How does an antibody hold a surface where greasy side chains and exposed strand backbone lie among lysines and arginines? It must cover the first, hydrogen-bond to the second and accommodate the charges, all at once. Our target is a head-tail adaptor protein from Bacillaceae, and our binder is an antibody Fv. Every structure and outcome here comes from computation, with nothing measured at the bench.

Target: MMYLRQGKSSVEIGELRTKIDICVEGTEIDRKNGIQKTVYNSILTTRAKVIGESGKAFLGADRELHQVRKRVFLRKRRNLQLTEKHFIRLEDGYVYKIYSLNEYDVMFNELLLQRIEQ

Starting design: VH: QVQLVQSGGGVVQPRRSLRLSCAASGFTFSDYHMHWVRQAPGKGLEWVAVIHDGGSTKYYADSVKGRFTVSRDNSKNTLYLQMNSLRAEDTSVYYCARQYIDPDTGERWPDIFDTWGQGTLVTVSS VL: QPVLTQPPSASGSPGQRVTISCSGSSSNIGRFDVNWYQQLPGTAPKLLIYSNNNRASGVPDRFSGSKSGTSASLAISGLQSEDEAVYYCAALDISSNGQAVFGGGTKLTVL

The two are predicted to dock like this:
Amino acid sequence: MMYLRQGKSSVEIGELRTKIDICVEGTEIDRKNGIQKTVYNSILTTRAKVIGESGKAFLGADRELHQVRKRVFLRKRRNLQLTEKHFIRLEDGYVYKIYSLNEYDVMFNELLLQRIEQ
Amino acid sequence: QVQLVQSGGGVVQPRRSLRLSCAASGFTFSDYHMHWVRQAPGKGLEWVAVIHDGGSTKYYADSVKGRFTVSRDNSKNTLYLQMNSLRAEDTSVYYCARQYIDPDTGERWPDIFDTWGQGTLVTVSS
Amino acid sequence: QPVLTQPPSASGSPGQRVTISCSGSSSNIGRFDVNWYQQLPGTAPKLLIYSNNNRASGVPDRFSGSKSGTSASLAISGLQSEDEAVYYCAALDISSNGQAVFGGGTKLTVL
């Protein structure tokens, strides 16, 4: 059940103030030691509303509880269909996994994020 | 108006180094992600590297990773490419390019280059 | 081998319409927009079309772009001698770690 705030959407375009990168997972081989490592390449830099969420948990599709670190609101777009295979880099330099992607309203998706890089 | 002026090319021997420069004018340089794209003689375009507007986020093509370093000095409106351990296959015209920012959405897609420098030839031969 | 496939050449007479194709896959054109660059002889590339069908600043409306499925097309109507150039398509490619990839280029000759 979706709850709307009186008078307008609970998220507005003007609230999208935080620069984020939407990334895809890739691999590289470290030339010094030959070890394969995971990298996250930015495919889009855009703005979003980012809210820190401390102490919350979310039950993932793997039936494990995950600690939600960030809640992100992002415009829907026709030219990028977000999935849980996408990753978010925030201004703190960390990469975050998308544990939930939900339609929030007619303009926005809501992402629930957990950090994957230290 | 909006302009990217390149310098620093030349002929060098294999395993040597070269630094390319790209001076920007007519826009707020520090707002833009910047790229290097190269073109071997008679060949097509190959993306080489990107550096984000703040200078800390960088990505490289596999063919140059570990040998090339992109950097920028936002106080001097200048983009750089340090090319170490040069190989014959690095012979190309190197272009600097500015990543487009959609004025309505603020979106920045890393394959949209709205301004290009004039190109700098780098020849690696013995 | 370029990830995006273009015919190596195309030709047309002044006033005619020419199309240039760009064939990709579900890892690139199938999920990302296509951009087009024009490279006049001896010059740097110039953005022509972005996000499938938007003309860059200063580009005449006789240039148009389209995308369907995993393929894209650049159309040039009212062909002029100054349109003689190499045309490149570009897109992001998941199989290339989400990086930009270019087609091999199509050399357009105006007869």
């Amino acid at each position: 059940m979706m709850y709307l705030r009186q008078g307008k959407s609970s998220v507005e375009i003007g609230e999208l103030r935080t620069k984020i990168d939407i990334c895809v997972e890739g691999t590289e081989i470290d030339r010094k030691n030959g070890i394969q490592k995971t990298v996250y390449n930015s495919i889009l830099t855009t703005r979003a509303k980012v809210i820190g969420e401390s102490g919350k948990a979310f039950l993932g599709a793997d039936r494990e509880l995950h600690q939600v670190r960030k809640r992100v609101f992002l415009r829907k777009r026709r030219n990028l269909q977000l999935t849980e295979k996408h990753f978010i880099r925030l201004e703190d330099g960390y990469v975050y996994k998308i544990y939930s992607l939900n339609e929030y309203d007619v303009m926005f998706n809501e992402l629930l994020l957990q950090r994957i890089e230290q | 108006q909006v302009q990217l002026v390149q310098s620093g090319g030349g002929v060098v021997q294999p395993r040597r180094s070269l630094r390319l420069s790209c001076a920007a004018s007519g826009f707020t340089f520090s707002d833009y992600h910047m790229h290097w794209v190269r073109q071997a003689p008679g060949k097509g375009l190959e993306w080489v590297a990107v550096i984000h507007d703040g200078g800390s986020t960088k990505y490289y093509a596999d063919s140059v990773k570990g040998r090339f370093t992109v950097s920028r000095d936002n106080s001097k409106n200048t983009l750089y490419l340090q090319m170490n351990s040069l190989r014959a296959e690095d012979t190309s015209v190197y272009y600097c390019a500015r990543q487009y920012i959609d004025p309505d959405t603020g979106e920045r897609w890393p394959d949209i280059f709205d301004t290009w420098g004039q190109g700098t030839l780098v020849t690696v031969s013995s | 081998q370029p990830v995006l496939t273009q015919p190596p050449s195309a030709s047309g007479s002044p006033g005619q319409r020419v199309t240039i194709s760009c064939s990709g896959s579900s890892s690139n054109i199938g999920r990302f927009d296509v951009n087009w660059y024009q490279q006049l002889p001896g010059t740097a590339p110039k953005l022509l079309i972005y996000s499938n069908n938007n003309r860059a600043s200063g580009v005449p409306d006789r240039f148009s772009g389209s995308k369907s499925g995993t393929s894209a097309s650049l159309a040039i109507s009212g062909l002029q001698s100054e349109d003689e150039a190499v045309y490149y398509c570009a897109a992001l490619d998941i199989s290339s770690n989400g990086q930009a990839v270019f087609g091999g280029g199509t050399k357009l000759t105006v007869l």

Numbering runs sequentially along each chain, without an antibody numbering scheme. Binder residues are marked VH or VL. Each design is built on, and compared with, the current lead, initially the starting design.

## Design 1

VL D33 hydrogen-bonds to target N79, and VL L92 rests against target I43. Suppose a colleague expects VL D33K with L92M to bind more poorly. Do you agree?

Prediction: Yes, far more poorly. No reliable pose emerges. Reversing a charge near the target's arginine-rich loop may be responsible, but we cannot separate the two replacements.

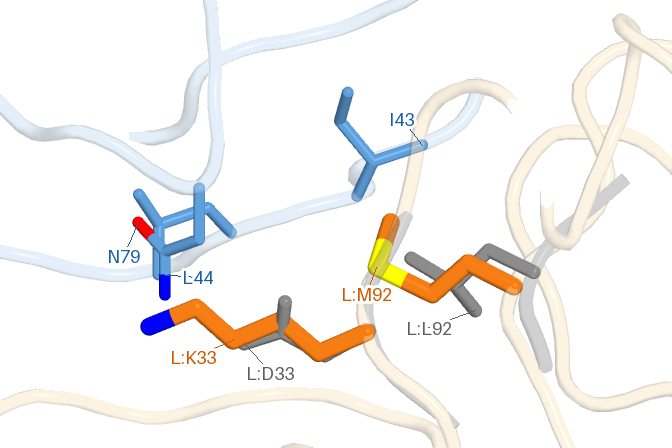
VL D33K and L92M overlaid on the earlier pose near target I43, L44 and N79, with old side chains gray, new ones orange and target residues blue. Here and below, any dashes link polar atoms that lie close in one sampled model; the text counts only contacts that most of the models share.

## Design 2

VH D53 forms a salt bridge with target K19. VH Y59 lies against target N41 and S42 and hydrogen-bonds to the backbone of Y40 and S42. Would we anticipate weaker binding from VH D53T with Y59R?

Prediction: Yes, much weaker. The model cannot place the binder with confidence. Removing an acid and adding a base plausibly suits this positive surface badly.

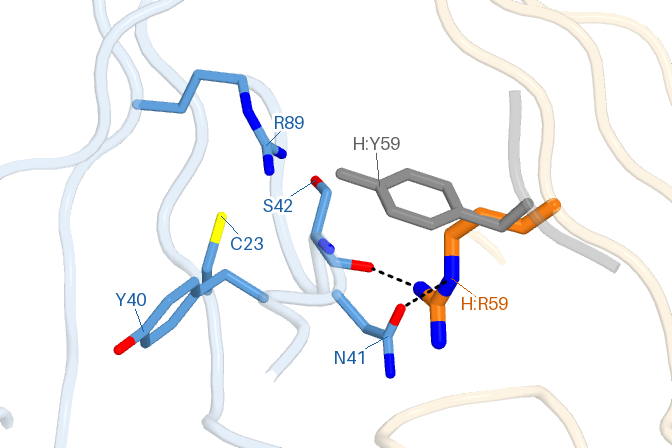
VH Y59R near target Y40, N41, S42 and R89.

## Design 3

VL F32 covers target I43, while VL N97 touches target G26 and hydrogen-bonds with T27 and N41. Consider VL F32V with N97S. Is binding raised, lowered or preserved?

Prediction: Lowered. The valine only grazes target N79, the serine keeps just the backbone bond to N41, and VL I94 leaves target V24. Both smaller side chains seem to fall short of their partners.

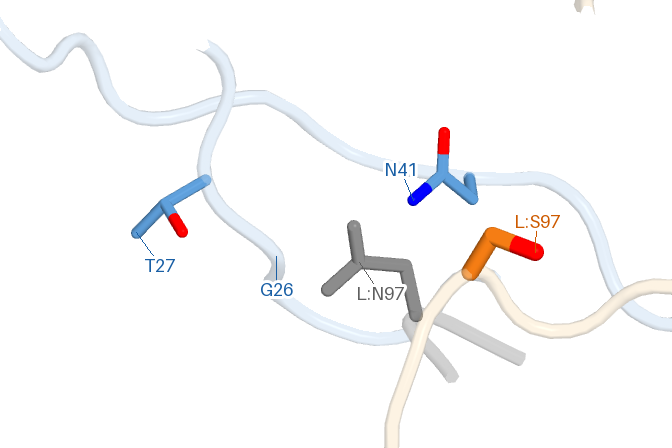
VL N97S beside target G26, T27 and N41.

## Design 4

VH W109, in CDR-H3, spreads across target I43, L44, N79 and L80. Does VH W109H weaken or strengthen the grip?

Prediction: It weakens it greatly, leaving no trustworthy pose. Histidine is smaller and more polar, and probably cannot cover this largely hydrophobic patch.

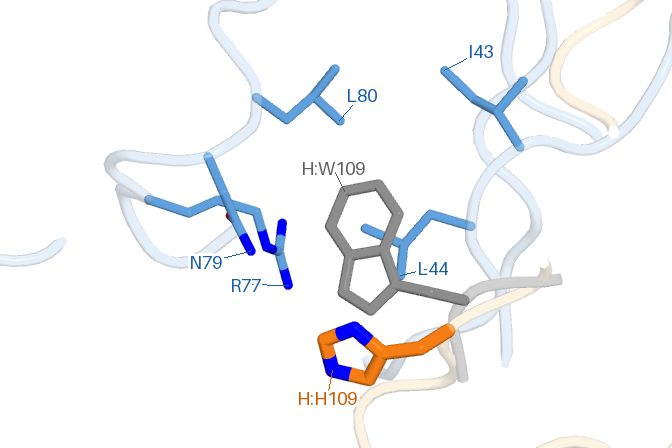
VH W109H overlaid on the earlier pose, with target I43, L44, N79 and L80.

## Design 5

Neither VH T57 nor VL A100 makes steady contact with the target. What do VH T57I and VL A100P mean for engagement?

Prediction: Probably stronger engagement. The isoleucine leans on target R89, perhaps using the nonpolar stretch of its side chain. The proline makes no lasting contact, though it could help by stiffening CDR-L3. Both carry forward in the new lead.

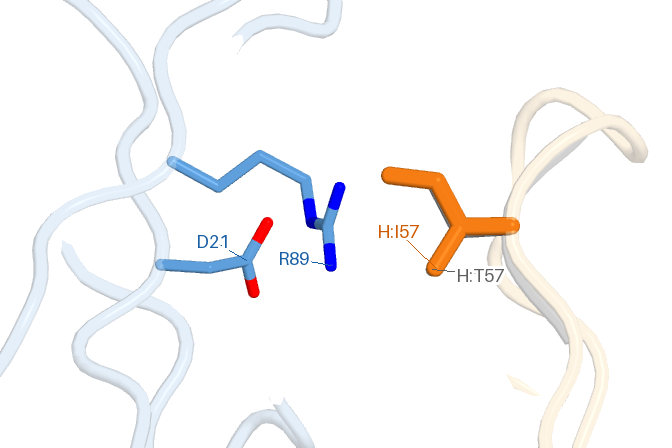
VH T57I near target D21 and R89.

## Design 6

VH D53 pairs with target K19, and in the current lead VH T105 sits against target R75. What, if anything, would you expect from VH D53E with T105I?

Prediction: Probably much weaker binding. Yet the glutamate keeps the salt bridge, the isoleucine touches target L16 and R75, and VH D104 gains a bridge to R75. These contacts do not explain the loss.

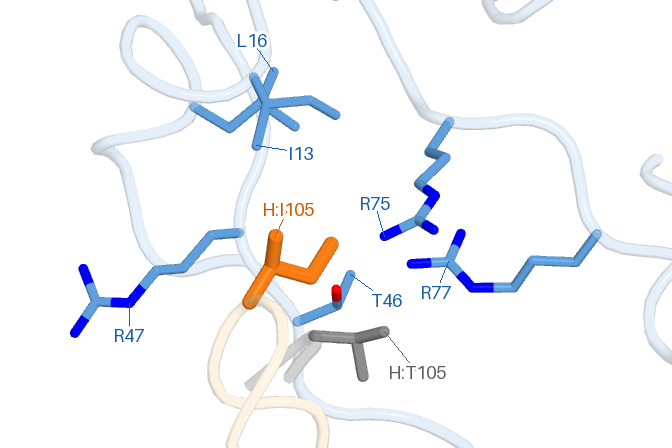
VH T105I with target L16, R75 and neighboring residues.

## Design 7

VH Y59 now meets target N41 and S42, with hydrogen bonds to the S42 backbone and R89. VL I94 touches target V24. Is a colleague justified in expecting poorer binding from VH Y59W with VL I94V?

Prediction: Yes, and by a wide margin. Tryptophan keeps only the packing on target N41, and valine loses V24. Either loss could matter.

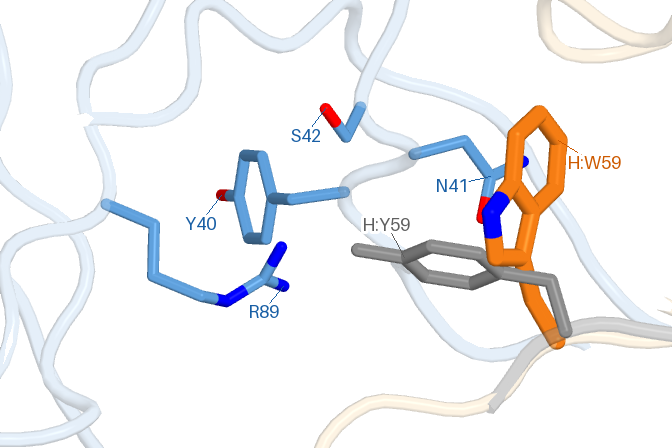
VH Y59W beside target Y40, N41, S42 and R89.

## Design 8

Take VL I94, the partner of target V24, by itself. Should we anticipate that VL I94A binds less well?

Prediction: Yes, far less well. Alanine loses target V24, VH W109 slips off target I43, and VL N97 loses its bond to the target T27 backbone. Isoleucine's reach apparently helps seat the wider interface.

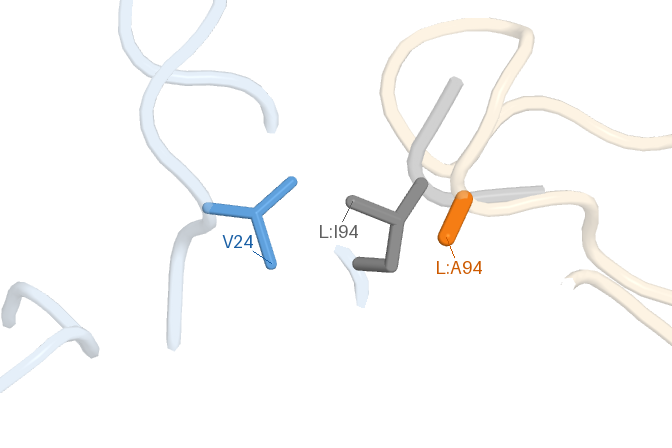
VL I94A and target V24.

## Design 9

VH Y59 hydrogen-bonds to target S42 and R89, and VL N97 to target T27 and N41. Consider VH Y59W with VL N97T. Does binding rise, fall or hold?

Prediction: It falls sharply. Tryptophan lies along target V39, Y40 and N41 without tyrosine's hydrogen bonds, threonine loses T27, and VH W109 leaves target I43. The bulkier ring may shift the binder, but it is never tested alone.

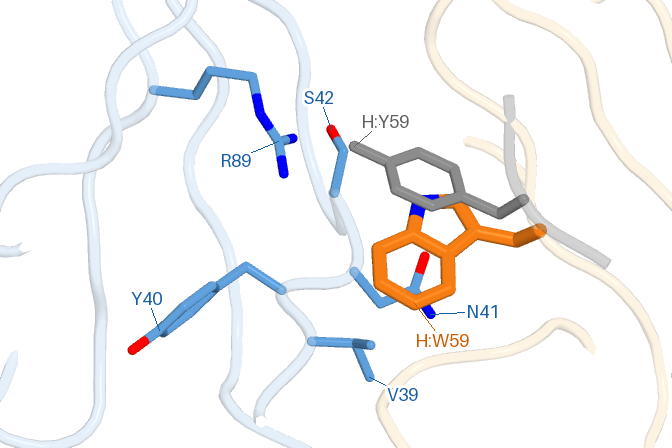
VH Y59W with target V39, Y40, N41, S42 and R89.

## Design 10

VH H52, in CDR-H2, only brushes target D21, S42 and T45. Would VH H52R loosen or tighten the grip?

Prediction: It would loosen it severely, and no dependable pose is found. Although target D21 offers an opposite charge, arginine may be too long for the space.

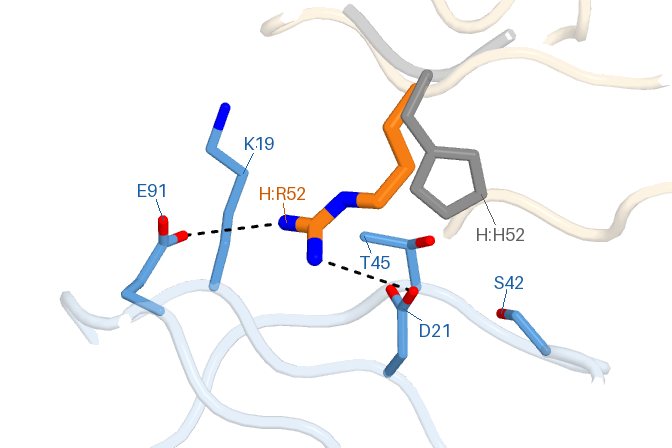
VH H52R among target K19, D21, S42, T45 and E91.

## Design 11

Stay with VH H52 and its light contact with target D21, S42 and T45. What follows for engagement from VH H52W?

Prediction: Probably far weaker engagement, again without a credible pose. Two chemically different, larger residues give the same result, which suggests limited room.

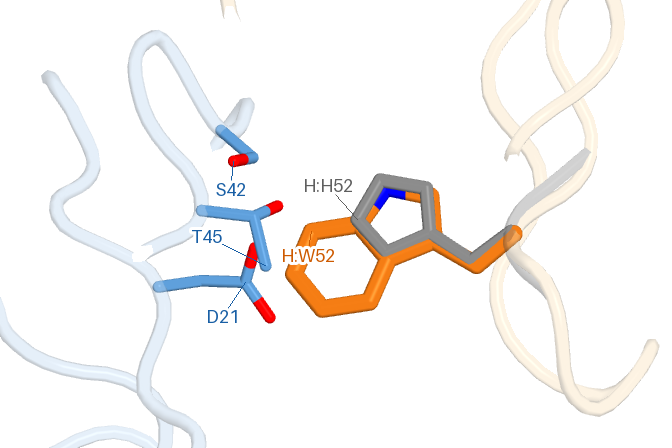
VH H52W overlaid on the earlier pose near target D21, S42 and T45.

## Design 12

VH R108 rests on target T45 and bonds to it backbone to backbone, close to the like charges of target K19 and R47. VH P110 touches target I43. What would you expect VH R108Y with P110F to do?

Prediction: Probably little. Tyrosine keeps the T45 contacts without the repulsion, and phenylalanine spans target S42 to T45, adding a backbone bond to I43. However, VH H33 stops packing against target T45, so gains and losses may cancel. The current lead stays.

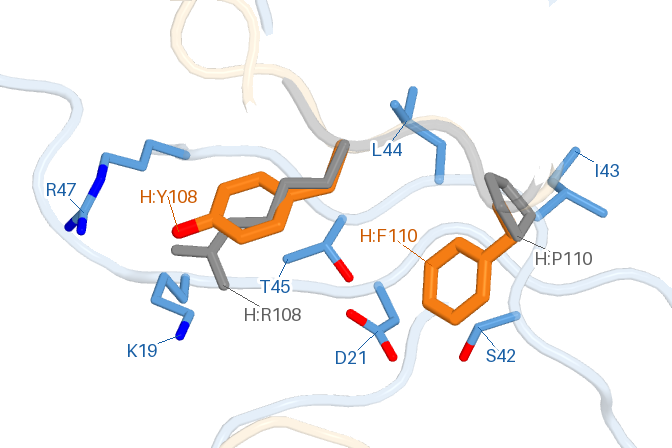
VH R108Y and P110F along target S42 to T45, with K19 and R47.

## Design 13

VH Y59 engages target N41, S42 and R89, and VL D33 bonds to target N79. Our colleague expects VH Y59V with VL D33S to bind more poorly. Is that so?

Prediction: No, binding is comparable, and the lead is unchanged. Valine touches only target N41, and serine has no steady partner. The lost hydrogen bonds thus look dispensable, so the earlier losses involving these positions may reflect bulk, charge or the accompanying replacements.

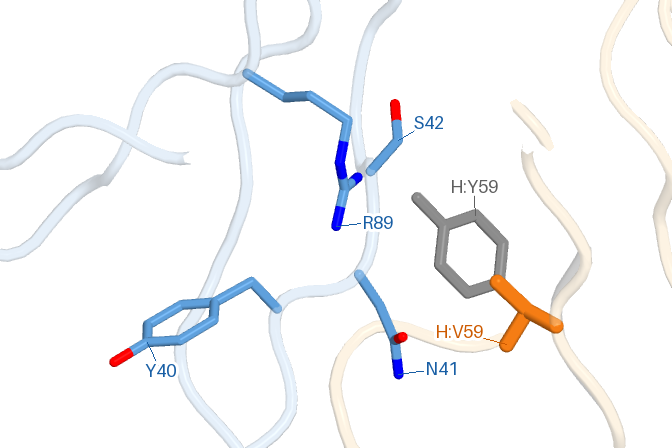
VH Y59V near target Y40, N41, S42 and R89.

## Design 14

VH G106 makes only glancing contact with target T45 and T46. Would we anticipate weaker binding from VH G106D?

Prediction: No, better binding. Aspartate settles against target R47 and forms a salt bridge, which likely outweighs VH W109 losing target L80. This becomes the current lead.

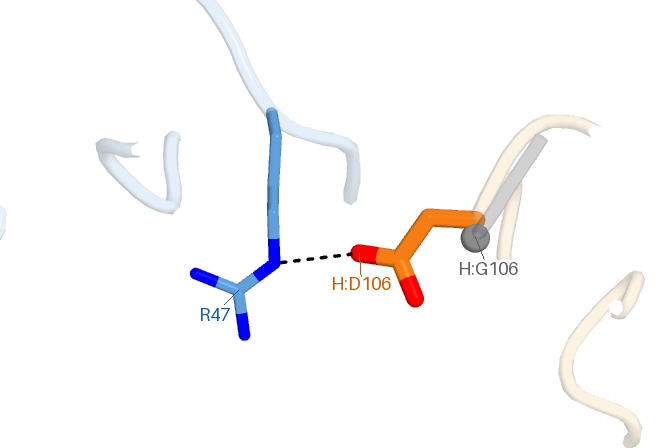
VH G106D and target R47.

## Design 15

VH E107 lies against target L44 and R77, forming a salt bridge with the latter. VL G98 skims target V24 and I43. Consider VH E107D with VL G98A. Do they raise, lower or preserve binding?

Prediction: They raise it. Aspartate keeps target L44, bridges both R75 and R77, and hydrogen-bonds to T46. Alanine lightly touches target V24 and N41 to I43. The shorter acid seems better placed, though the credit may be shared. Both replacements are kept.

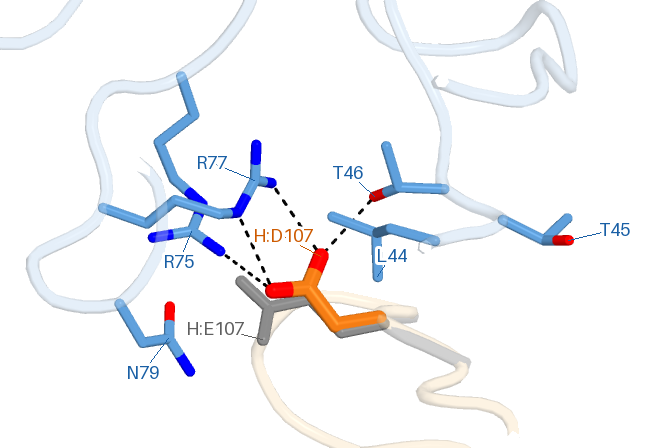
VH E107D with target L44, T46, R75 and R77.

## What this target wants

Design 15 is the best overall, carrying VH T57I, G106D and E107D with VL G98A and A100P. It is predicted to bind far better than the starting design, with a confidently modelled interface.

Final design: VH: QVQLVQSGGGVVQPRRSLRLSCAASGFTFSDYHMHWVRQAPGKGLEWVAVIHDGGSIKYYADSVKGRFTVSRDNSKNTLYLQMNSLRAEDTSVYYCARQYIDPDTDDRWPDIFDTWGQGTLVTVSS VL: QPVLTQPPSASGSPGQRVTISCSGSSSNIGRFDVNWYQQLPGTAPKLLIYSNNNRASGVPDRFSGSKSGTSASLAISGLQSEDEAVYYCAALDISSNAQPVFGGGTKLTVL

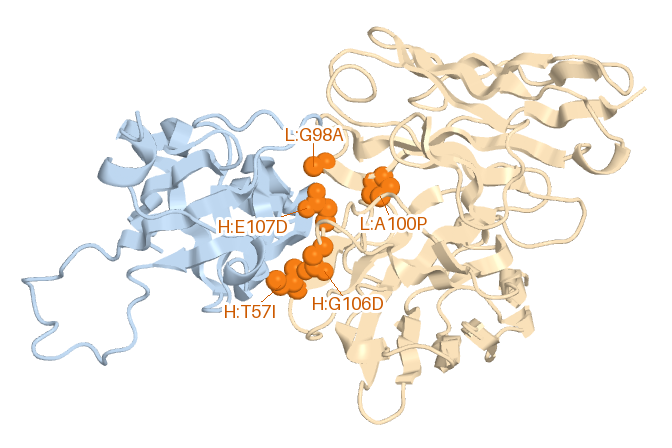
The final complex, with target pale blue, binder pale orange and side chains that differ from the start as orange spheres.

The predictions favor a hydrophobic center: a large aromatic at VH 109 over target I43 and L44, and isoleucine at VL 94 reaching target V24. Beside it, they favor aspartates at VH 106 and 107, facing target R47, R75 and R77. Isoleucine at VH 57, against target R89, also appears useful, though it arrives with a second replacement. The favored design retains the backbone bond from VH 108 to target T45, the VH D53 bridge to target K19, and VL F32 and N97.

The predictions argue against shrinking VH W109 or VL I94 and against enlarging VH H52. Less certainly, because the evidence comes from paired replacements, they disfavor lysine at VL 33 and arginine or tryptophan at VH 59, positions where smaller neutral residues are tolerated.